# Tuning a minibinder against a peptidase M15A domain

The starting design is a 66-residue minibinder with three helices, set against a peptidase M15A C-terminal domain-containing protein.

Target sequence: MNLSPHFTLDELTHTDHRQFDNTPNASEMANLVRLAAFLEDVKTVLGGKPVMINSAFRCKQVNDAVGSRDTSQHRIGCAADIRVPGMTPDEVVKAVRAAGLGYDQIIREFDRWTHISIPNNPEDKPRQQALIIDRSGTRQYA

Starting binder: RYVDLSNLRSPEGLRDLMRFILDYLAREESGEASEATATPNEREALRALQAWDKEDIEEAKALAAQ

Predicted starting complex, target first:
């Protein structure tokens, strides 16, 4: 099922923890529709390059299995960890920031992926928080 | 080298994964480890790390330092 031209429900709900039913409820589905639309904007900013989804929606059981907090934006369908072939996570963060997209959070993580999120509520102003997380710790992006 | 990933909801699970990850990343920096030579357990640990947000990482680092 396509939630947007390039992003499907299947890829936004993919999990390595297949023993759990990772099906979003109605509220979480509405958030995933918003997230897919935002990821289309990201894809456009990156020149139409493929945007690979490492992880997006995580139900409570999946989220617990990976050791993440109940407050994670992945829990409600508002975050994705992405990778763009041919670009480093740093290059992705720089491009998204330069375009002025309304991300809630964007994070260069361990130089291996980019975490990106939208506000939990559609009416909230995006935080536009940019961070680096790696072995040395968490710090503000530039 | 091995980390038990069955109880990541506990402080001990968070501590042990973070200690394992910090050791792995240090070995990677020194050339003693790489994605090509990573064990299945190491690969699984890195995938679990990928799921952590800022607060999870900060908590796990604090626990790992005890």
């Amino acid at each position: 099922m396509n939630l947007s031209p390039h992003f499907t429900l299947d890829e936004l709900t993919h999990t390595d923890h297949r023993q759990f039913d990772n099906t979003p409820n109605a509220s979480e589905m509405a958030n995933l529709v918003r997230l897919a639309a935002f990821l289309e904007d990201v894809k456009t900013v990156l020149g139409g390059k493929p945007v690979m989804i490492n992880s997006a929606f995580r139900c409570k059981q999946v989220n617990d299995a990976v050791g993440s907090r109940d407050t994670s934006q992945h829990r409600i369908g508002c975050a994705a960890d992405i990778r763009v072939p041919g670009m480093t996570p740093d290059e992705v963060v720089k491009a998204v920031r330069a375009a002025g997209l309304g991300y809630d959070q964007i994070i260069r993580e361990f130089d291996r992926w980019t975490h990106i999120s939208i506000p939990n509520n559609p009416e909230d102003k995006p935080r536009q928080q940019a961070l680096i997380i790696d072995r040395s710790g968490t710090r503000q992006y530039a | 080298r091995y980390v038990d990933l069955s109880n990541l909801r506990s402080p001990e699970g968070l501590r042990d994964l973070m200690r394992f990850i910090l050791d792995y990343l240090a070995r990677e920096e020194s050339g003693e480890a790489s994605e090509a030579t990573a064990t299945p357990n190491e690969r699984e640990a890195l995938r679990a790390l990928q799921a952590w947000d800022k607060e999870d990482i900060e908590e796990a680092k604090a626990l790992a330092a005890q």

The binder's first helix lies against the target's Phe110, Arg112 and Arg135. Its second helix meets Trp113, Asn54 and Arg58, then leads through a short loop into the third, which runs past Ser68, Arg69, Leu131 and Ile133. A loop near the binder's N-terminus reaches the target's Asp64 and Val66.

All structures and outcomes here are computed, and none has been tested by experiment. Each trial is compared with the working design, the best one so far.

## Trial 1: K61P

Q: Is K61P predicted to be favourable or unfavourable for binding?

A: Unfavourable. The binder's Lys61, in the third helix, hydrogen-bonds to the backbone of the target's Arg135. With proline, the model cannot place the binder reliably. Proline cannot donate that bond and tends to disrupt helices, and either could be responsible.

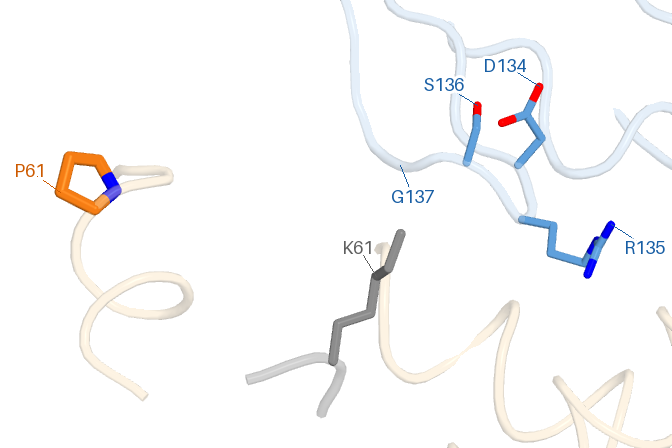
K61P overlaid on the working design's pose near the target's Asp134 and Arg135, with the old side chain gray, the new one orange and target residues blue. These views use one predicted model apiece and draw its polar contacts as dashes; the description keeps to bonds found in a majority of the models.

## Trial 2: L49R

Q: Does L49R leave predicted binding increased, decreased or unchanged?

A: Decreased. Leu49, in the binder's second helix, rests against the target's Phe110 and Trp113. The arginine variant has no dependable binding mode, probably because a charged group is costly to bury against this aromatic patch.

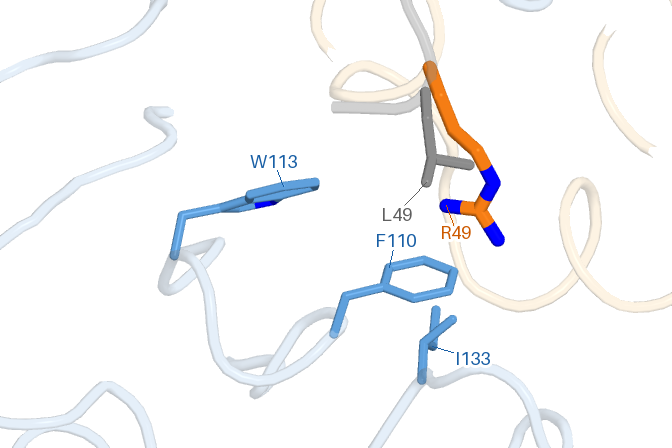
L49R overlaid on the working design's pose, beside the target's Phe110, Trp113 and Ile133.

## Trial 3: L25A and I57L

Q: What's the predicted effect of L25A with I57L?

A: Negative. The binder's Leu25, in the first helix, sits against the target's Phe110 and Arg135, while its Ile57, in the third, meets Ile133. The variant's placement is uncertain. Trimming one hydrophobic side chain and reshaping another may loosen the fit, but their effects cannot be separated.

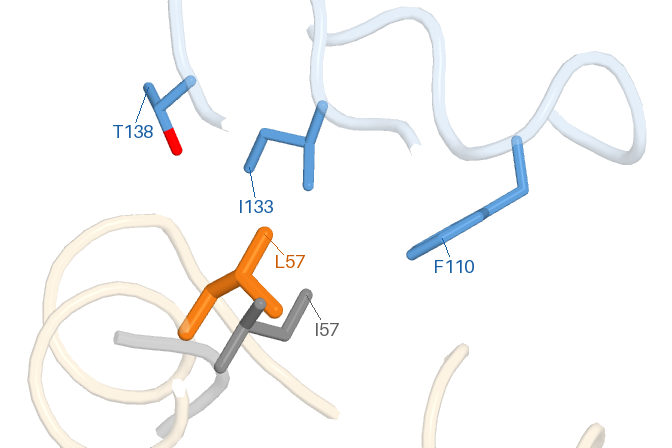
I57L with the target's Phe110, Ile133 and Thr138.

## Trial 4: E55N and E58Q

Q: Do E55N and E58Q together improve predicted binding, or are they a liability?

A: They're a liability. In the binder's third helix, Glu55 lies against the target's Arg69 and Glu58 only grazes Thr138. No clear pose emerges with the two amides. Losing negative charge near Arg69 is a plausible cause, though either substitution could contribute.

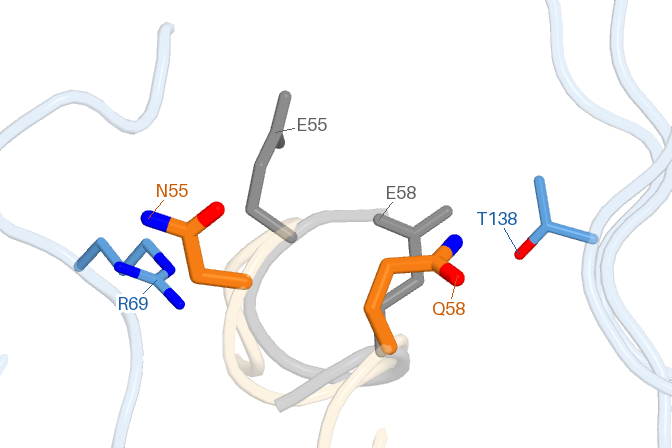
E55N and E58Q overlaid on the working design's pose, near the target's Arg69 and Thr138.

## Trial 5: E28Q

Q: Is E28Q expected to be favourable or unfavourable for binding?

A: Unfavourable. Glu28, in the binder's first helix, forms a salt bridge with the target's Arg112. With glutamine, the model no longer settles on a complex. The two side chains are nearly the same shape, which suggests that the charge is what counts.

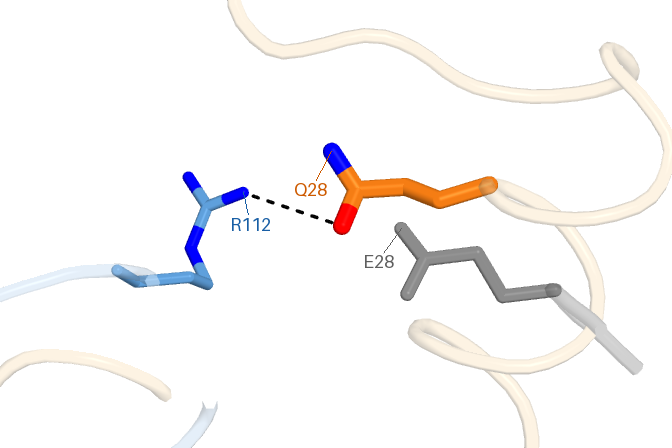
E28Q beside the target's Arg112.

## Trial 6: R47H

Q: With R47H, is modelled binding increased, decreased or unchanged?

A: Essentially unchanged. Arg47, in the binder's second helix, forms a salt bridge with the target's Asp16, whereas the shorter, mostly neutral histidine makes no lasting contact. Elsewhere, the binder's Lys61 gains a hydrogen bond to the target's Asp134 backbone. The bridge appears dispensable, or its loss is offset. The working design keeps arginine.

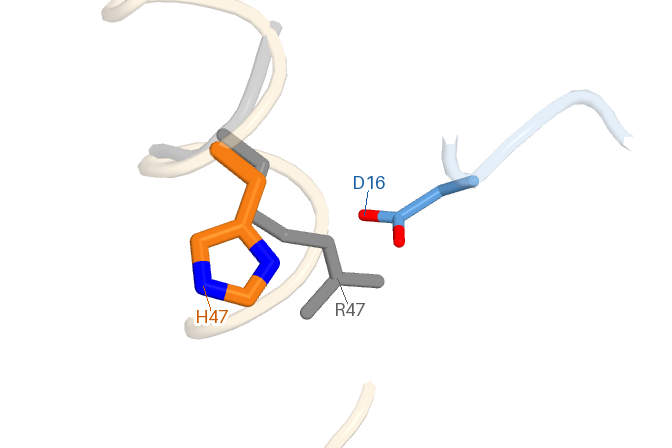
R47H near the target's Asp16.

## Trial 7: D56E

Q: What's the computed effect of D56E on binding?

A: Neutral. Asp56, in the binder's third helix, nestles against the target's Ser68 and Arg69. Glutamate keeps that packing, the salt bridge to Arg69 and the hydrogen bond to its backbone, but loses the hydrogen bond to Ser68. A slightly longer acid seems able to do most of the same job. Aspartate stays.

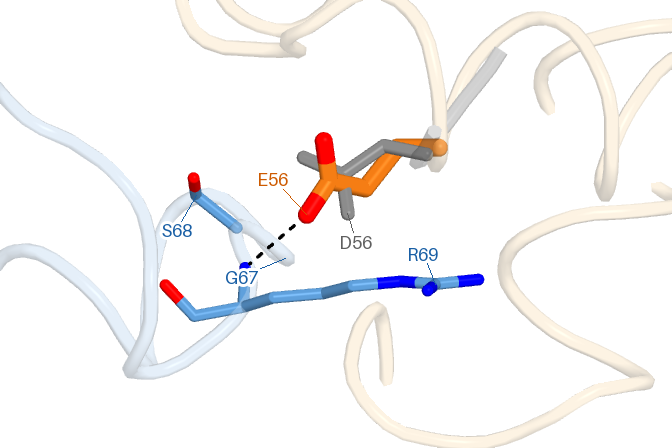
D56E with the target's Gly67, Ser68 and Arg69.

## Trial 8: E55Q

Q: Is E55Q predicted to improve binding, or to be a liability?

A: A liability. The binder's Glu55 lies against the target's Arg69, and glutamine leaves the binder without a well-defined position. This time the substitution stands alone and preserves side-chain length, so attraction between the acid and the arginine is the likeliest thing lost.

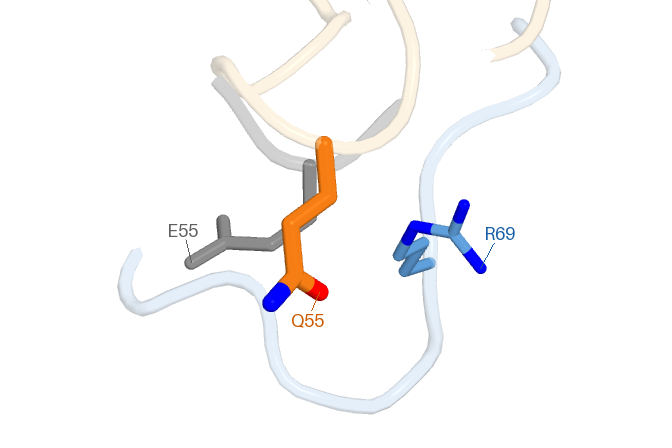
E55Q beside the target's Arg69.

## Trial 9: R9Y and E28Q

Q: Is R9Y with E28Q favourable or unfavourable for predicted binding?

A: Unfavourable. Arg9, in the binder's N-terminal loop, forms a salt bridge with the target's Asp64, though it also lies near the like-charged Lys60. This variant removes the charges behind that bridge and the one from the binder's Glu28 to Arg112, and its pose is unreliable. E28Q is harmful alone, so we learn little about tyrosine.

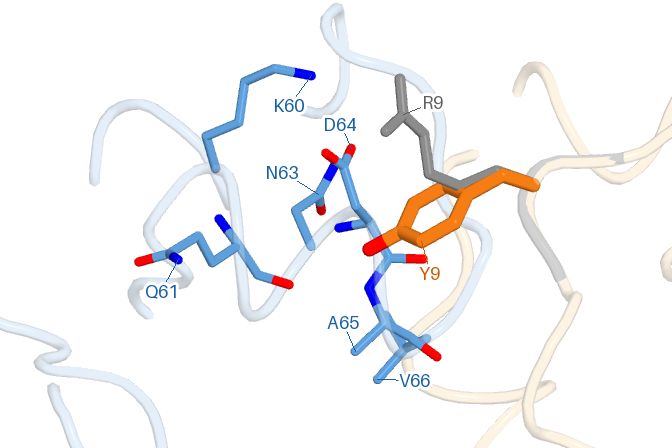
R9Y overlaid on the working design's pose, near the target's Lys60, Asp64 and Val66.

## Trial 10: L22Y and W52F

Q: Do L22Y and W52F leave expected binding increased, decreased or unchanged?

A: Decreased. The binder's Leu22, in the first helix, leans on the target's Arg135. Its Trp52, in the loop after the second helix, hydrogen-bonds to the backbone of the target's Val66 and Gly67. The variant yields no convincing complex. Phenylalanine lacks tryptophan's ring NH and tyrosine is bulkier than leucine, so either could be the cause.

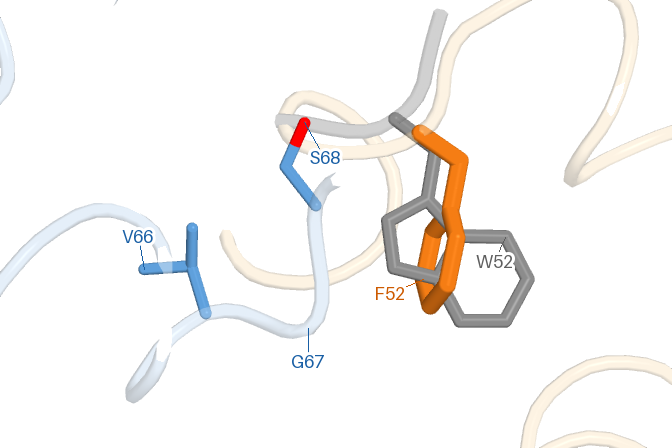
W52F with the target's Val66, Gly67 and Ser68.

## Trial 11: A51Q

Q: What's the predicted effect of A51Q?

A: Positive, and strongly so. Ala51, at the end of the binder's second helix, touches the target's Val66 and makes backbone hydrogen bonds with Arg58 and Ser68. Glutamine keeps the Val66 and Arg58 contacts, drops the Ser68 bond and adds a hydrogen bond to the target's Ser55. Its longer polar side chain probably reaches a partner that alanine cannot.

Elsewhere, the binder's Lys61 gains a bond to the Asp134 backbone, and its Asp56 stops packing against Arg69. A51Q joins the working design.

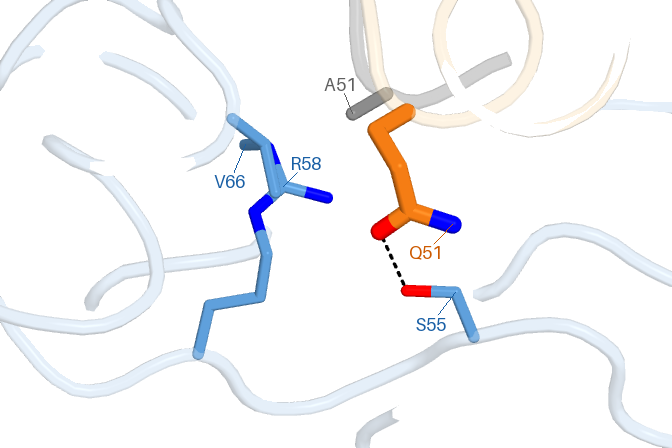
A51Q with the target's Ser55, Arg58 and Val66.

## Trial 12: L8V

Q: Does L8V improve modelled binding, or is it a liability?

A: It's a serious liability. Leu8, in the binder's N-terminal loop, packs against the target's Val66, while valine only skims the stretch from Asp64 to Gly67. It is probably too short to keep the hydrophobic contact. Gains elsewhere, from the binder's Asp56 to Arg69 and its Glu58 to Thr138, do not compensate.

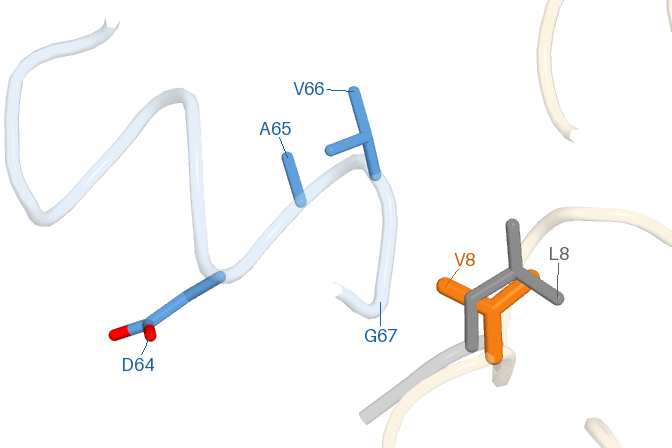
L8V beside the target's Asp64, Ala65, Val66 and Gly67.

## Trial 13: L25V

Q: Is L25V computed to be favourable or unfavourable for binding?

A: Very unfavourable. At binder position 25, valine meets the target's Phe110 and Arg135 just as leucine does, so the contacts alone don't explain the drop. A shorter side chain may fill the space less well, and valine is also a poorer helix former.

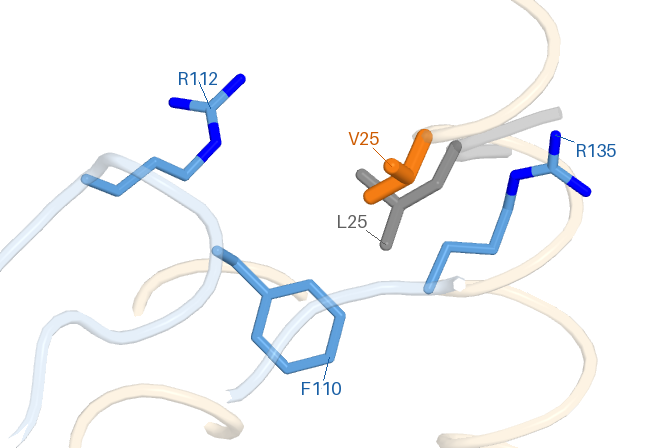
L25V with the target's Phe110, Arg112 and Arg135.

## Trial 14: L22F

Q: With L22F, is predicted binding increased, decreased or unchanged?

A: Sharply decreased. The binder's Leu22 rests on the target's Arg135, and with phenylalanine the model loses confidence in the pose. Rings often stack well on arginine, but this result and the earlier tyrosine variant suggest there is little room for one here.

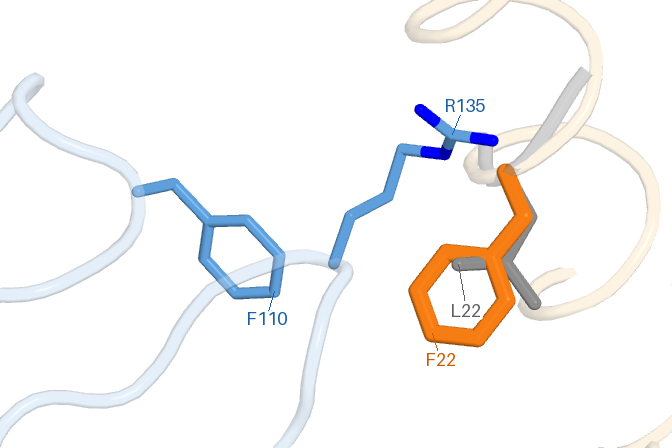
L22F near the target's Phe110 and Arg135.

## Trial 15: Q50E and E55D

Q: What's the expected effect of Q50E with E55D?

A: Positive. Gln50, in the binder's second helix, hydrogen-bonds to the target's Asn54 and packs against it and Trp113. Glutamate keeps Trp113 but trades Asn54 for a salt bridge with the target's Arg83. At binder position 55, aspartate stays against Arg69 and retains the charge that both amides lacked.

The binder's Asp53 also gains a hydrogen bond to the target's His74, while its Lys54 leaves Thr138. The new salt bridge is a tempting explanation, but neither substitution is tested alone. Both are carried forward.

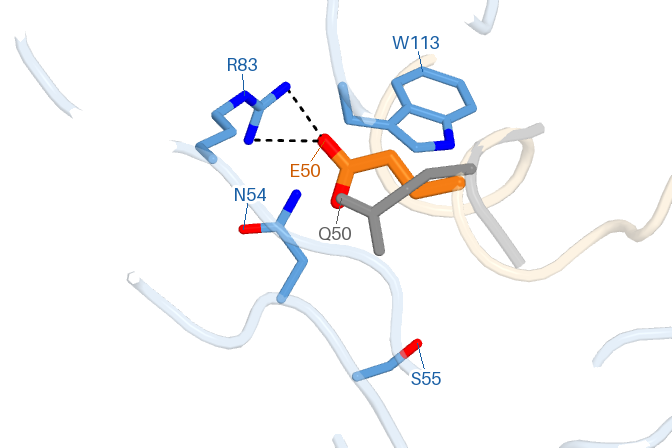
Q50E with the target's Asn54, Arg83 and Trp113.

## Trial 16: D56Y

Q: Is D56Y predicted to improve binding, or to be a liability?

A: A major liability. The binder's Asp56 hydrogen-bonds to the target's Ser68 and the backbone of Arg69. Tyrosine loses both bonds and lies against Gly67 instead. The binder's Lys61 gains a bond to the Arg135 backbone, but its Leu8 leaves Val66 and its Asp53 loses bonds to Ser72 and His74. Since glutamate was tolerated, this site seems to suit an acid far better than a bulky ring.

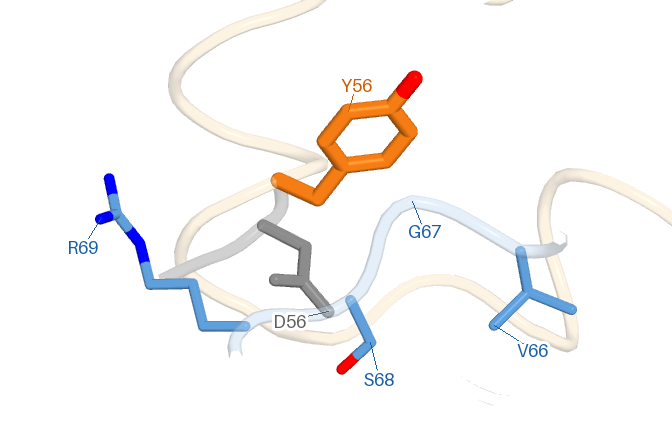
D56Y beside the target's Gly67, Ser68 and Arg69.

## Trial 17: L14R

Q: Is L14R favourable or unfavourable for modelled binding?

A: Favourable. Leu14, in the binder's first helix, only brushes the target's Gly67, and arginine packs against it, presumably thanks to its longer reach. The binder's Arg47 regains its salt bridge with Asp16, while its Asp53 loses packing with Ser72 and its Glu59 loses a bridge to Arg69. The benefit may therefore not be purely local. L14R enters the working design.

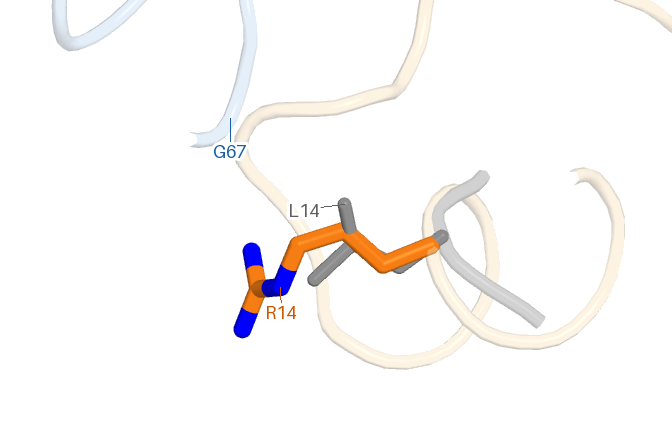
L14R beside the target's Gly67.

## Trial 18: L46W

Q: Does L46W leave computed binding increased, decreased or unchanged?

A: Decreased. Leu46, in the binder's second helix, touches the target's Arg112, and tryptophan extends that contact to Phe110 and Trp113. The binder's Asp56 and Glu59 gain salt bridges to Arg69, but its Arg14 comes off Gly67 and its Ala26 off Arg135. The large ring may nudge the first helix out of place, outweighing the added contacts.

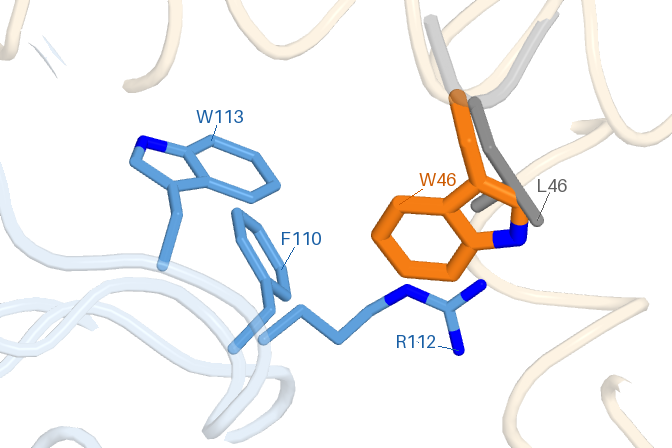
L46W with the target's Phe110, Arg112 and Trp113.

## Trial 19: L46W and K54P

Q: What's the predicted effect of L46W with K54P?

A: Negative, by a wide margin. The binder's Trp46 again spans the target's Phe110, Arg112 and Trp113. At the start of the third helix, the binder's Lys54 lies along Leu131 and Ile133, and proline swaps Leu131 for Ile107. The binder's Ala26 loses Arg135 and its Asp56 shifts its packing from Ser68 to Arg69. The drop exceeds that of L46W alone, suggesting that proline adds a cost, perhaps through its short reach or rigid backbone.

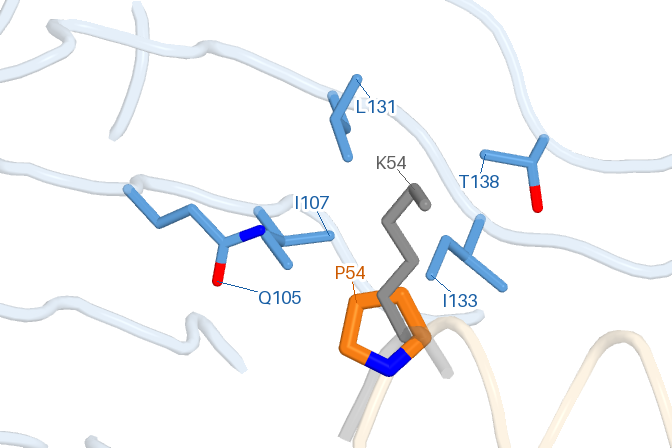
K54P with the target's Ile107, Leu131 and Ile133.

## The final design

The best design carries L14R, Q50E, A51Q and E55D. Its interface is modelled with confidence, and it is predicted to bind far better than the starting design.

Final binder: RYVDLSNLRSPEGRRDLMRFILDYLAREESGEASEATATPNEREALRALEQWDKDDIEEAKALAAQ

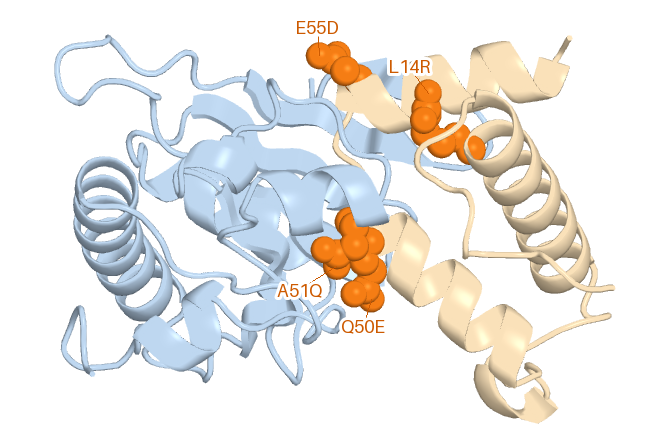
The final complex, with the target pale blue, the binder pale orange and the side chains that differ from the start as orange spheres.

## What this target wants

The predictions favor leucines at the binder's hydrophobic contacts: position 8 against the target's Val66, 22 against Arg135, 25 against Phe110 and Arg135, 46 against Arg112, and 49 against Phe110 and Trp113.

They also favor acids facing the target's arginines: the binder's Glu28 at Arg112, and acids at positions 55 and 56 beside Arg69. Glu50 toward Arg83 fits the pattern, although its support comes from a paired substitution. Glutamine at binder position 51, within reach of the target's Ser55, gives the largest predicted gain, and arginine at 14 helps near Gly67. The binder's Arg47 looks more negotiable.

On this evidence, avoid shortening the binder's Leu8 or Leu25, putting a positive charge at 49, or neutralizing 28 or 55. Aromatic rings at 22, 46 and 56 fare poorly in the models, as do prolines at 54 and 61.